# Designing a minibinder against a phloem protein 2-like protein

The target was a phloem protein 2-like protein, or possibly one domain of it, from the banana family, Musaceae. Its binding site consisted mostly of loops rich in aromatic side chains.

Target sequence: MSLQGHSVECHTSHWLADHSQEGVNEAEHIIRIPAKAMNITWGRDGRFWRWNELPRDELPKDFSKDNNLCVAELIQVNWLEVKGTLNLAKHKDALSNFKVFEIVYHIKFNIDAFGWSKAPVMFELVTPDGHREKRIEIMESYRKRSCEWLEIHGGVFKLPQDMKGEVEFGISETESHWWKGGMIFAGASIKLKMDGTQN

Starting minibinder, 83 residues: QEEEITLERKELQADGIDIRLVYEQDREGKRIIYEAWLITPGGDVFEAPPFMISANDEDEDEVFARIARVALDYYERNYRRRR

Modelled complex:
Amino acid sequence: MSLQGHSVECHTSHWLADHSQEGVNEAEHIIRIPAKAMNITWGRDGRFWRWNELPRDELPKDFSKDNNLCVAELIQVNWLEVKGTLNLAKHKDALSNFKVFEIVYHIKFNIDAFGWSKAPVMFELVTPDGHREKRIEIMESYRKRSCEWLEIHGGVFKLPQDMKGEVEFGISETESHWWKGGMIFAGASIKLKMDGTQN
Amino acid sequence: QEEEITLERKELQADGIDIRLVYEQDREGKRIIYEAWLITPGGDVFEAPPFMISANDEDEDEVFARIARVALDYYERNYRRRR
Repeated sequence: MSLQGHSVECHTSHWLADHSQEGVNEAEHIIRIPAKAMNITWGRDGRFWRWNELPRDELPKDFSKDNNLCVAELIQVNWLEVKGTLNLAKHKDALSNFKVFEIVYHIKFNIDAFGWSKAPVMFELVTPDGHREKRIEIMESYRKRSCEWLEIHGGVFKLPQDMKGEVEFGISETESHWWKGGMIFAGASIKLKMDGTQN
Repeated sequence: QEEEITLERKELQADGIDIRLVYEQDREGKRIIYEAWLITPGGDVFEAPPFMISANDEDEDEVFARIARVALDYYERNYRRRR
């Protein structure tokens, strides 16, 4: 009964992405991917993550048009994994007039955040054609700017010619085994940019 | 449907603390620790929440030493340092 899912369905404690939460802001050229639209390891277990509904005036700017949005507060984990996908065909109309896309993560650190000084956090982006970007950061410098929403660069990509497949992106730290916590995650925004700055 | 949940159990001792684990290993070698109970020499019992350890080409003793360290780091932070 309570043990179901341990060997085969071990993901019942994880938050599975609800892609219906994604949105497009055409005026600002942004695709919003809130935390509930991402896969979060342990994200359904209140010992590790807490979901807090915030009014729009407490959300990051890219999310401020959503009246109520749940953000994910990391209580603590040793195994940090937050993974998203962007289905290109689903968002074809929003994407078709643009060529370069930047992923931005929206993170805030509580004043009592801990464990970030030696944990190498990886930001990864993989396109359907196999192009990969990887950045590793020690987040302590961001943590010191506590209590404000931070925009953290997560990579840039270009569309594949056939607009098929998914762009994979995410935040992870699974190597240090250090317990870390006190991070609040609102989601990712994908900023749509024209190619060729000479326009 | 026919797959029965097969959880493994392990008892360790590290830093003078007895550690009792309930875990599984997935097909990629990752250990998923569902229960970790820490029993002090004085008989107090503490629980670490679930956690995960990647297992590469390390031998089993090294993997369990890492598992014990994760459990002990949690205990040190959340039970021994609480005031």

Every structure and outcome here was computed, and none was measured. Each candidate carried one binder mutation and was compared with the parent sequence, the best design up to that point.

## The loop and strand facing the target

Proline 49 to glutamate yielded a looser predicted binder. The proline, in a binder loop, had rested against the target's Arg47, Phe48 and Trp179, whereas the glutamate candidate could not be placed reliably. A flexible, charged side chain was probably a poor substitute for a rigid ring beside aromatic residues.

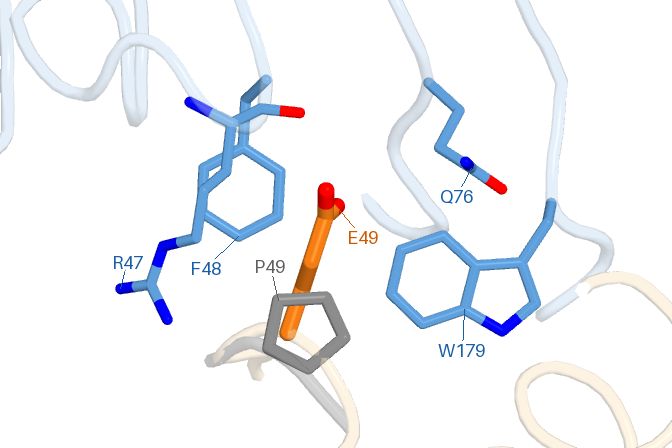
Proline 49 to glutamate, overlaid on the parent's pose near Arg47, Phe48 and Trp179, with the old side chain gray, the new one orange and target residues blue. The close-ups each come from a single predicted structure, whose polar contacts are dashed; a bond that most other predictions lack is treated as absent in the text.

Next came serine 54 to lysine, on the binder's fifth strand. It helped predicted binding and entered the parent sequence. Serine had touched only the target's Trp79. Lysine kept that contact, reached Thr174 and His177, and formed a salt bridge with Glu175, so length and positive charge both seemed useful. Binder Ile32 also picked up a contact with target Trp42.

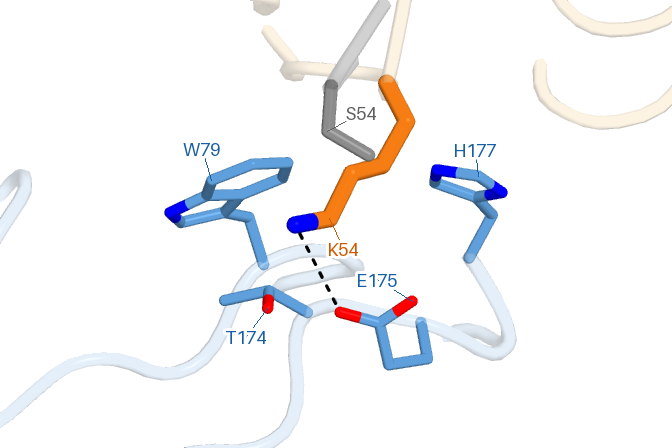
Serine 54 to lysine, with target Trp79, Thr174, Glu175 and His177.

## The periphery and the edge of the site

The glutamate 28 to glutamine candidate brought no real predicted gain or loss. Neither residue at this loop position held a steady contact with the target, and the disappearance of binder Ile32's contact with target Trp42 seemed to matter little.

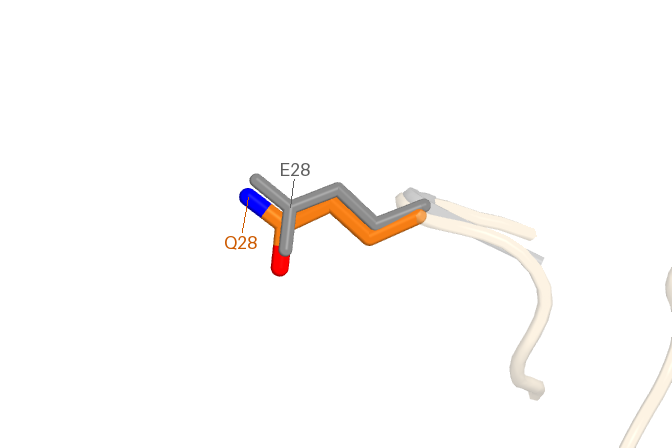
Glutamate 28 to glutamine, with the parent overlaid on the new pose and no target residue close enough to draw.

Under lysine 54 to leucine, the modelled interface became weaker. Leucine still lay against the target's Trp79, but gave up Thr174, His177 and the salt bridge to Glu175. Hydrophobic contact alone apparently could not replace a long, charged side chain.

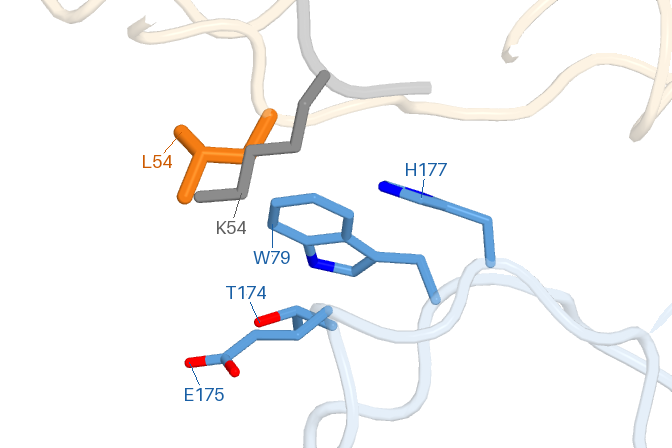
Lysine 54 to leucine, with target Trp79, Thr174, Glu175 and His177.

## Around the target's aromatic loops

Arginine 77 to lysine, in the binder's helix, gave a looser predicted binder. Both residues touched the target's Phe114, but the pose shifted, and binder Lys54 and Arg66 lost touch with target His177. Arginine's flat guanidinium group may have braced against the aromatic ring in a way that lysine could not.

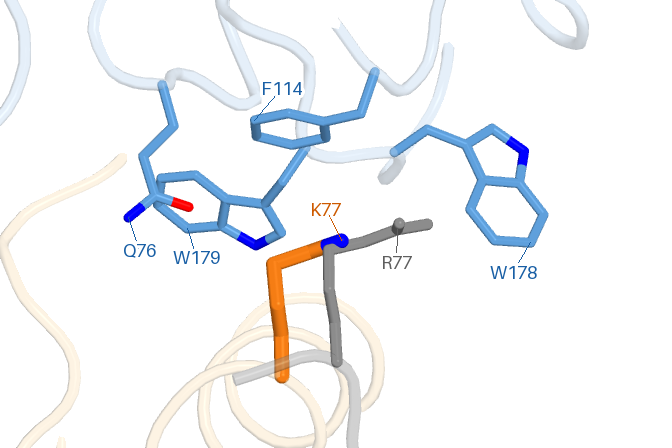
Arginine 77 to lysine, with target Gln76, Phe114, Trp178 and Trp179.

Then there was proline 50 to tryptophan, which badly hurt predicted binding. This loop proline had nestled against the target's Trp42, Arg47 and Phe48. With tryptophan, no dependable binding arrangement emerged, perhaps because the large ring did not fit or the loop needed proline's rigidity.

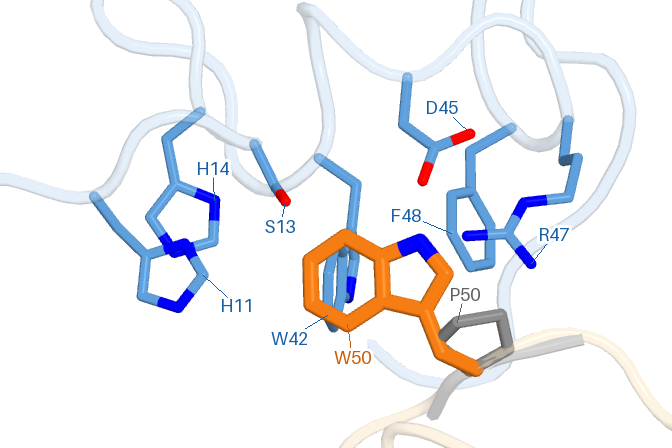
Proline 50 to tryptophan, overlaid on the parent's pose near target Trp42, Arg47 and Phe48.

The aspartate 73 to tyrosine candidate was predicted to bind far worse. The aspartate, on the helix, had only grazed the target's Trp178 and Trp179, and tyrosine left the binder's placement uncertain. Those light contacts did not explain so large a drop, though crowding was a possibility.

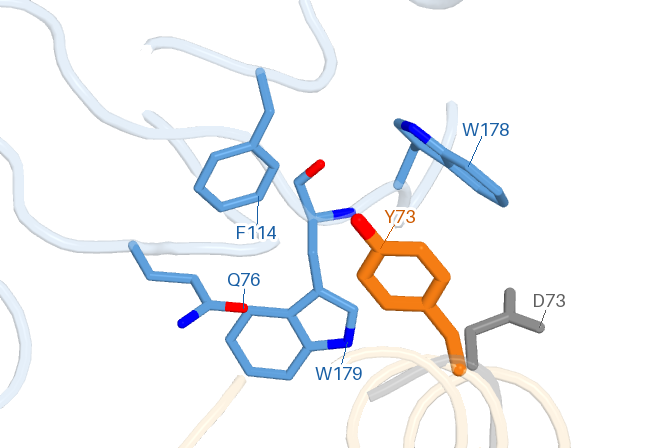
Aspartate 73 to tyrosine, overlaid on the parent's pose near target Trp178 and Trp179.

## Along the target's Glu175 and His177

Under lysine 54 to arginine, the modelled interface stayed about as strong, and lysine was retained. Arginine preserved the Glu175 salt bridge and the contacts with target Trp79 and His177, adding hydrogen bonds to Thr174 and, through a backbone group, His177. Binder Ile32 and Met52 lost contacts with target Trp42 and Thr41, respectively. Either long, positive residue seemed to serve.

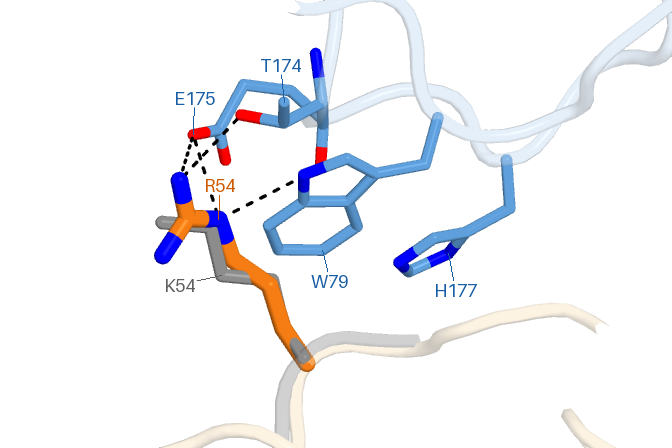
Lysine 54 to arginine, with target Trp79, Thr174, Glu175 and His177.

Valine 70 to serine produced a far tighter predicted binder and was carried forward. This helical valine had pressed against the target's Asn78, His177 and Trp179, with a backbone hydrogen bond to Trp179. Serine kept that bond and added hydrogen bonds to Trp179 and the His177 backbone.

Nearby, binder Arg69 met target His177, while binder Asp73 settled against target Trp178 and hydrogen-bonded to the Trp179 backbone. A few contacts fell away, including binder Lys54's with His177. The small hydroxyl-bearing residue probably let the helix sit closer while satisfying polar groups in the target's loop.

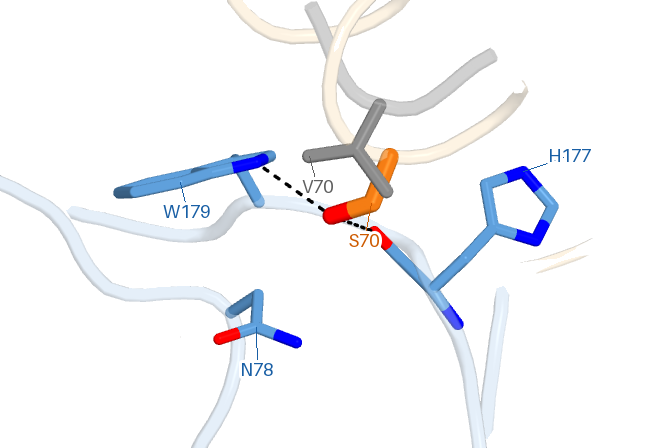
Valine 70 to serine, with target Asn78, His177 and Trp179.

Arginine 66 to lysine, also on the helix, left predicted binding essentially unchanged and was not kept. Arginine had just brushed the target's His177, whereas lysine hydrogen-bonded to the Glu175 backbone. Such a bond may be worth little where water can compete for it.

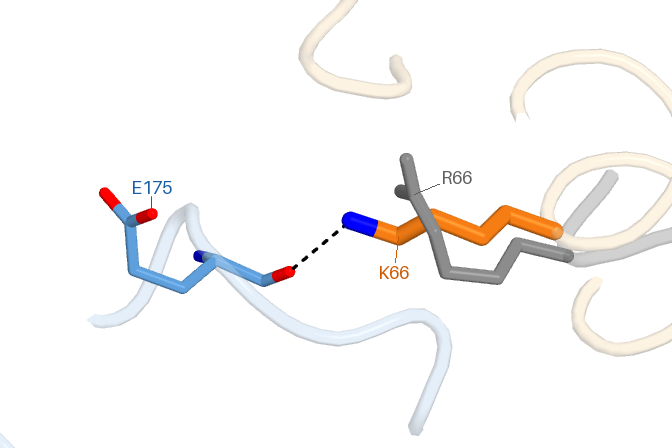
Arginine 66 to lysine, with target Glu175.

## The binder's strands and outer contacts

The isoleucine 5 to valine candidate came out level with the parent sequence in the prediction. Isoleucine, in a loop near the binder's N-terminus, had touched the target's Gly5. The shorter valine made no lasting contact, suggesting that this one was dispensable.

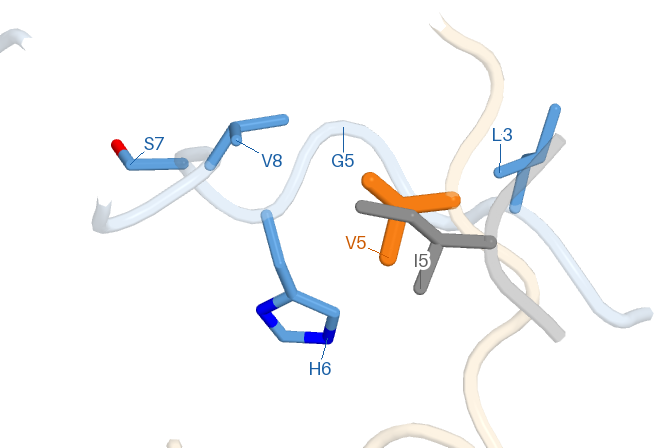
Isoleucine 5 to valine, with target Leu3, Gly5, His6, Ser7 and Val8.

Under lysine 54 to glutamate, the modelled interface became much weaker. The salt bridge to the target's Glu175 vanished, contacts with Trp79 and Thr174 faded to a light touch, and the pose shifted. Repulsion from Glu175 was the likely cause, consistent with lysine and arginine faring best here.

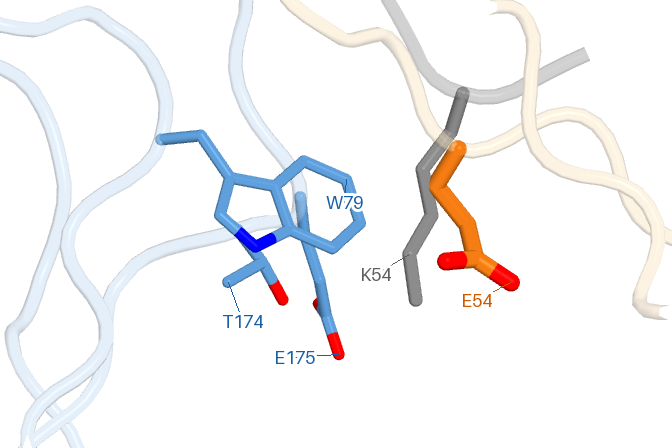
Lysine 54 to glutamate, with target Trp79, Thr174 and Glu175.

Glutamate 24 to glycine, on the binder's second strand, yielded a far looser predicted binder in a different pose. Neither residue steadily touched the target, so contacts did not explain the result. Glycine tends to destabilize strands, and the effect may have come through the binder's own fold.

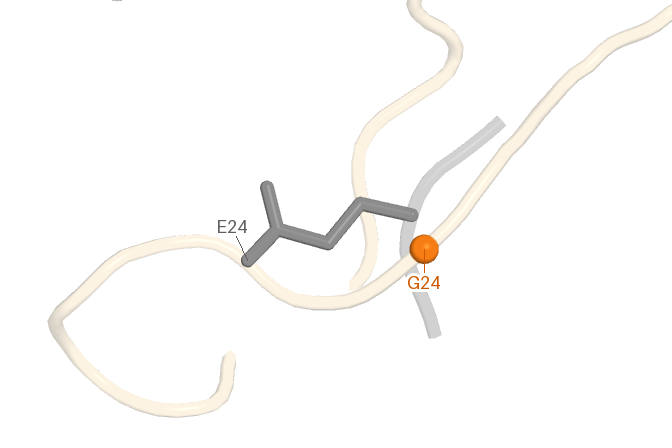
Glutamate 24 to glycine, with the parent overlaid on the new pose and no target residue close enough to draw.

Next was methionine 52 to glycine, which sharply reduced predicted binding. The backbone hydrogen bond from this strand position to the target's Asn78 survived, but the packing against Trp42 and Trp79 was gone. The pose shifted, and binder Lys54 lost target Thr174. Methionine's flexible, nonpolar side chain had probably anchored the strand against the two tryptophans.

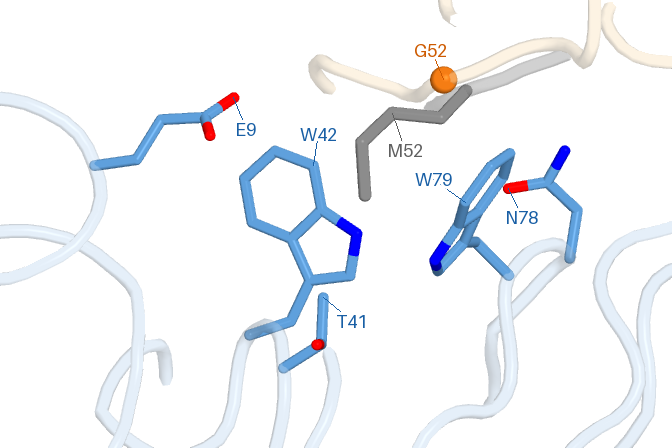
Methionine 52 to glycine, with target Thr41, Trp42, Asn78 and Trp79.

## The helix end and the second strand

The asparagine 78 to aspartate candidate was predicted to bind worse. The binder's Asn78, near the end of the helix, had hydrogen-bonded to the target's Gln76, while aspartate held no steady contact. The loss of the amide's hydrogen-bond donor, or the added charge, may have been responsible.

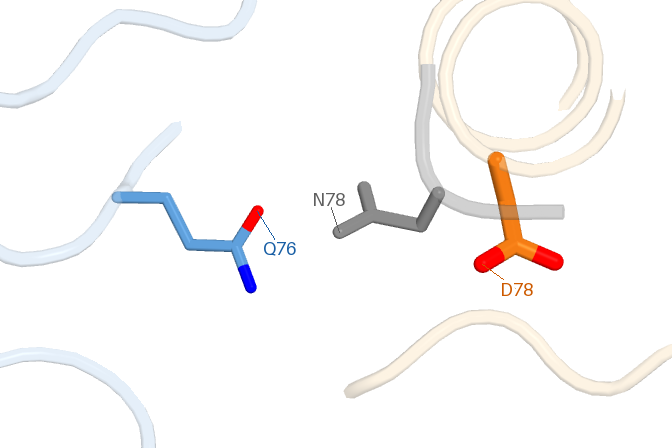
Asparagine 78 to aspartate, with target Gln76.

Under glutamate 24 to leucine, the modelled interface became far weaker. Again neither residue had a steady target contact, yet the pose shifted and binder Lys54 lost target Thr174. Since leucine suits strands, glycine's flexibility could not account for both results. Glutamate's charge or polarity may have mattered indirectly, but the contacts left this unresolved.

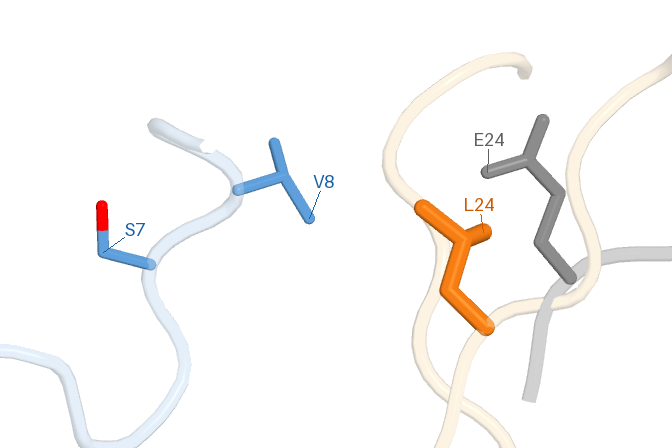
Glutamate 24 to leucine, with target Ser7 and Val8.

## What this target wants from a binder

The best design combined serine 54 to lysine with valine 70 to serine. It was predicted to bind far better than the starting minibinder, with a confidently modelled interface.

Final sequence: QEEEITLERKELQADGIDIRLVYEQDREGKRIIYEAWLITPGGDVFEAPPFMIKANDEDEDEVFARIARSALDYYERNYRRRR

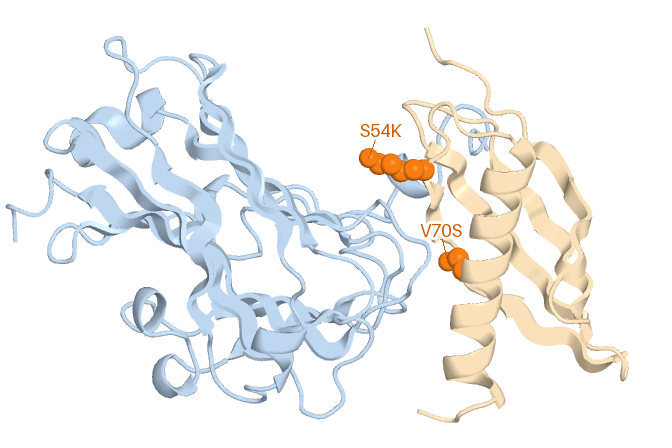
The final complex, with the target pale blue, the binder pale orange and the side chains that differ from the start as orange spheres.

The predictions favored a long, positive side chain at binder position 54, facing target Glu175, and a small polar serine at 70, hydrogen-bonding to target His177 and Trp179. They also favored keeping the binder's Pro49, Pro50 and Met52 against the aromatic patch of Trp42, Phe48, Trp79 and Trp179. Along the helix, they preferred Asp73 beside target Trp178 and Trp179, Arg77 against target Phe114, and an amide at 78 for target Gln76.

The tested changes at binder positions 5, 28 and 66 made little difference. The predictions argued against acidic residues at 49, 54 and 78, bulky aromatics at 50 and 73, leucine at 54, lysine at 77 and glycine at 52. They also favored leaving the binder's Glu24 alone, even though it had no steady contact with the target.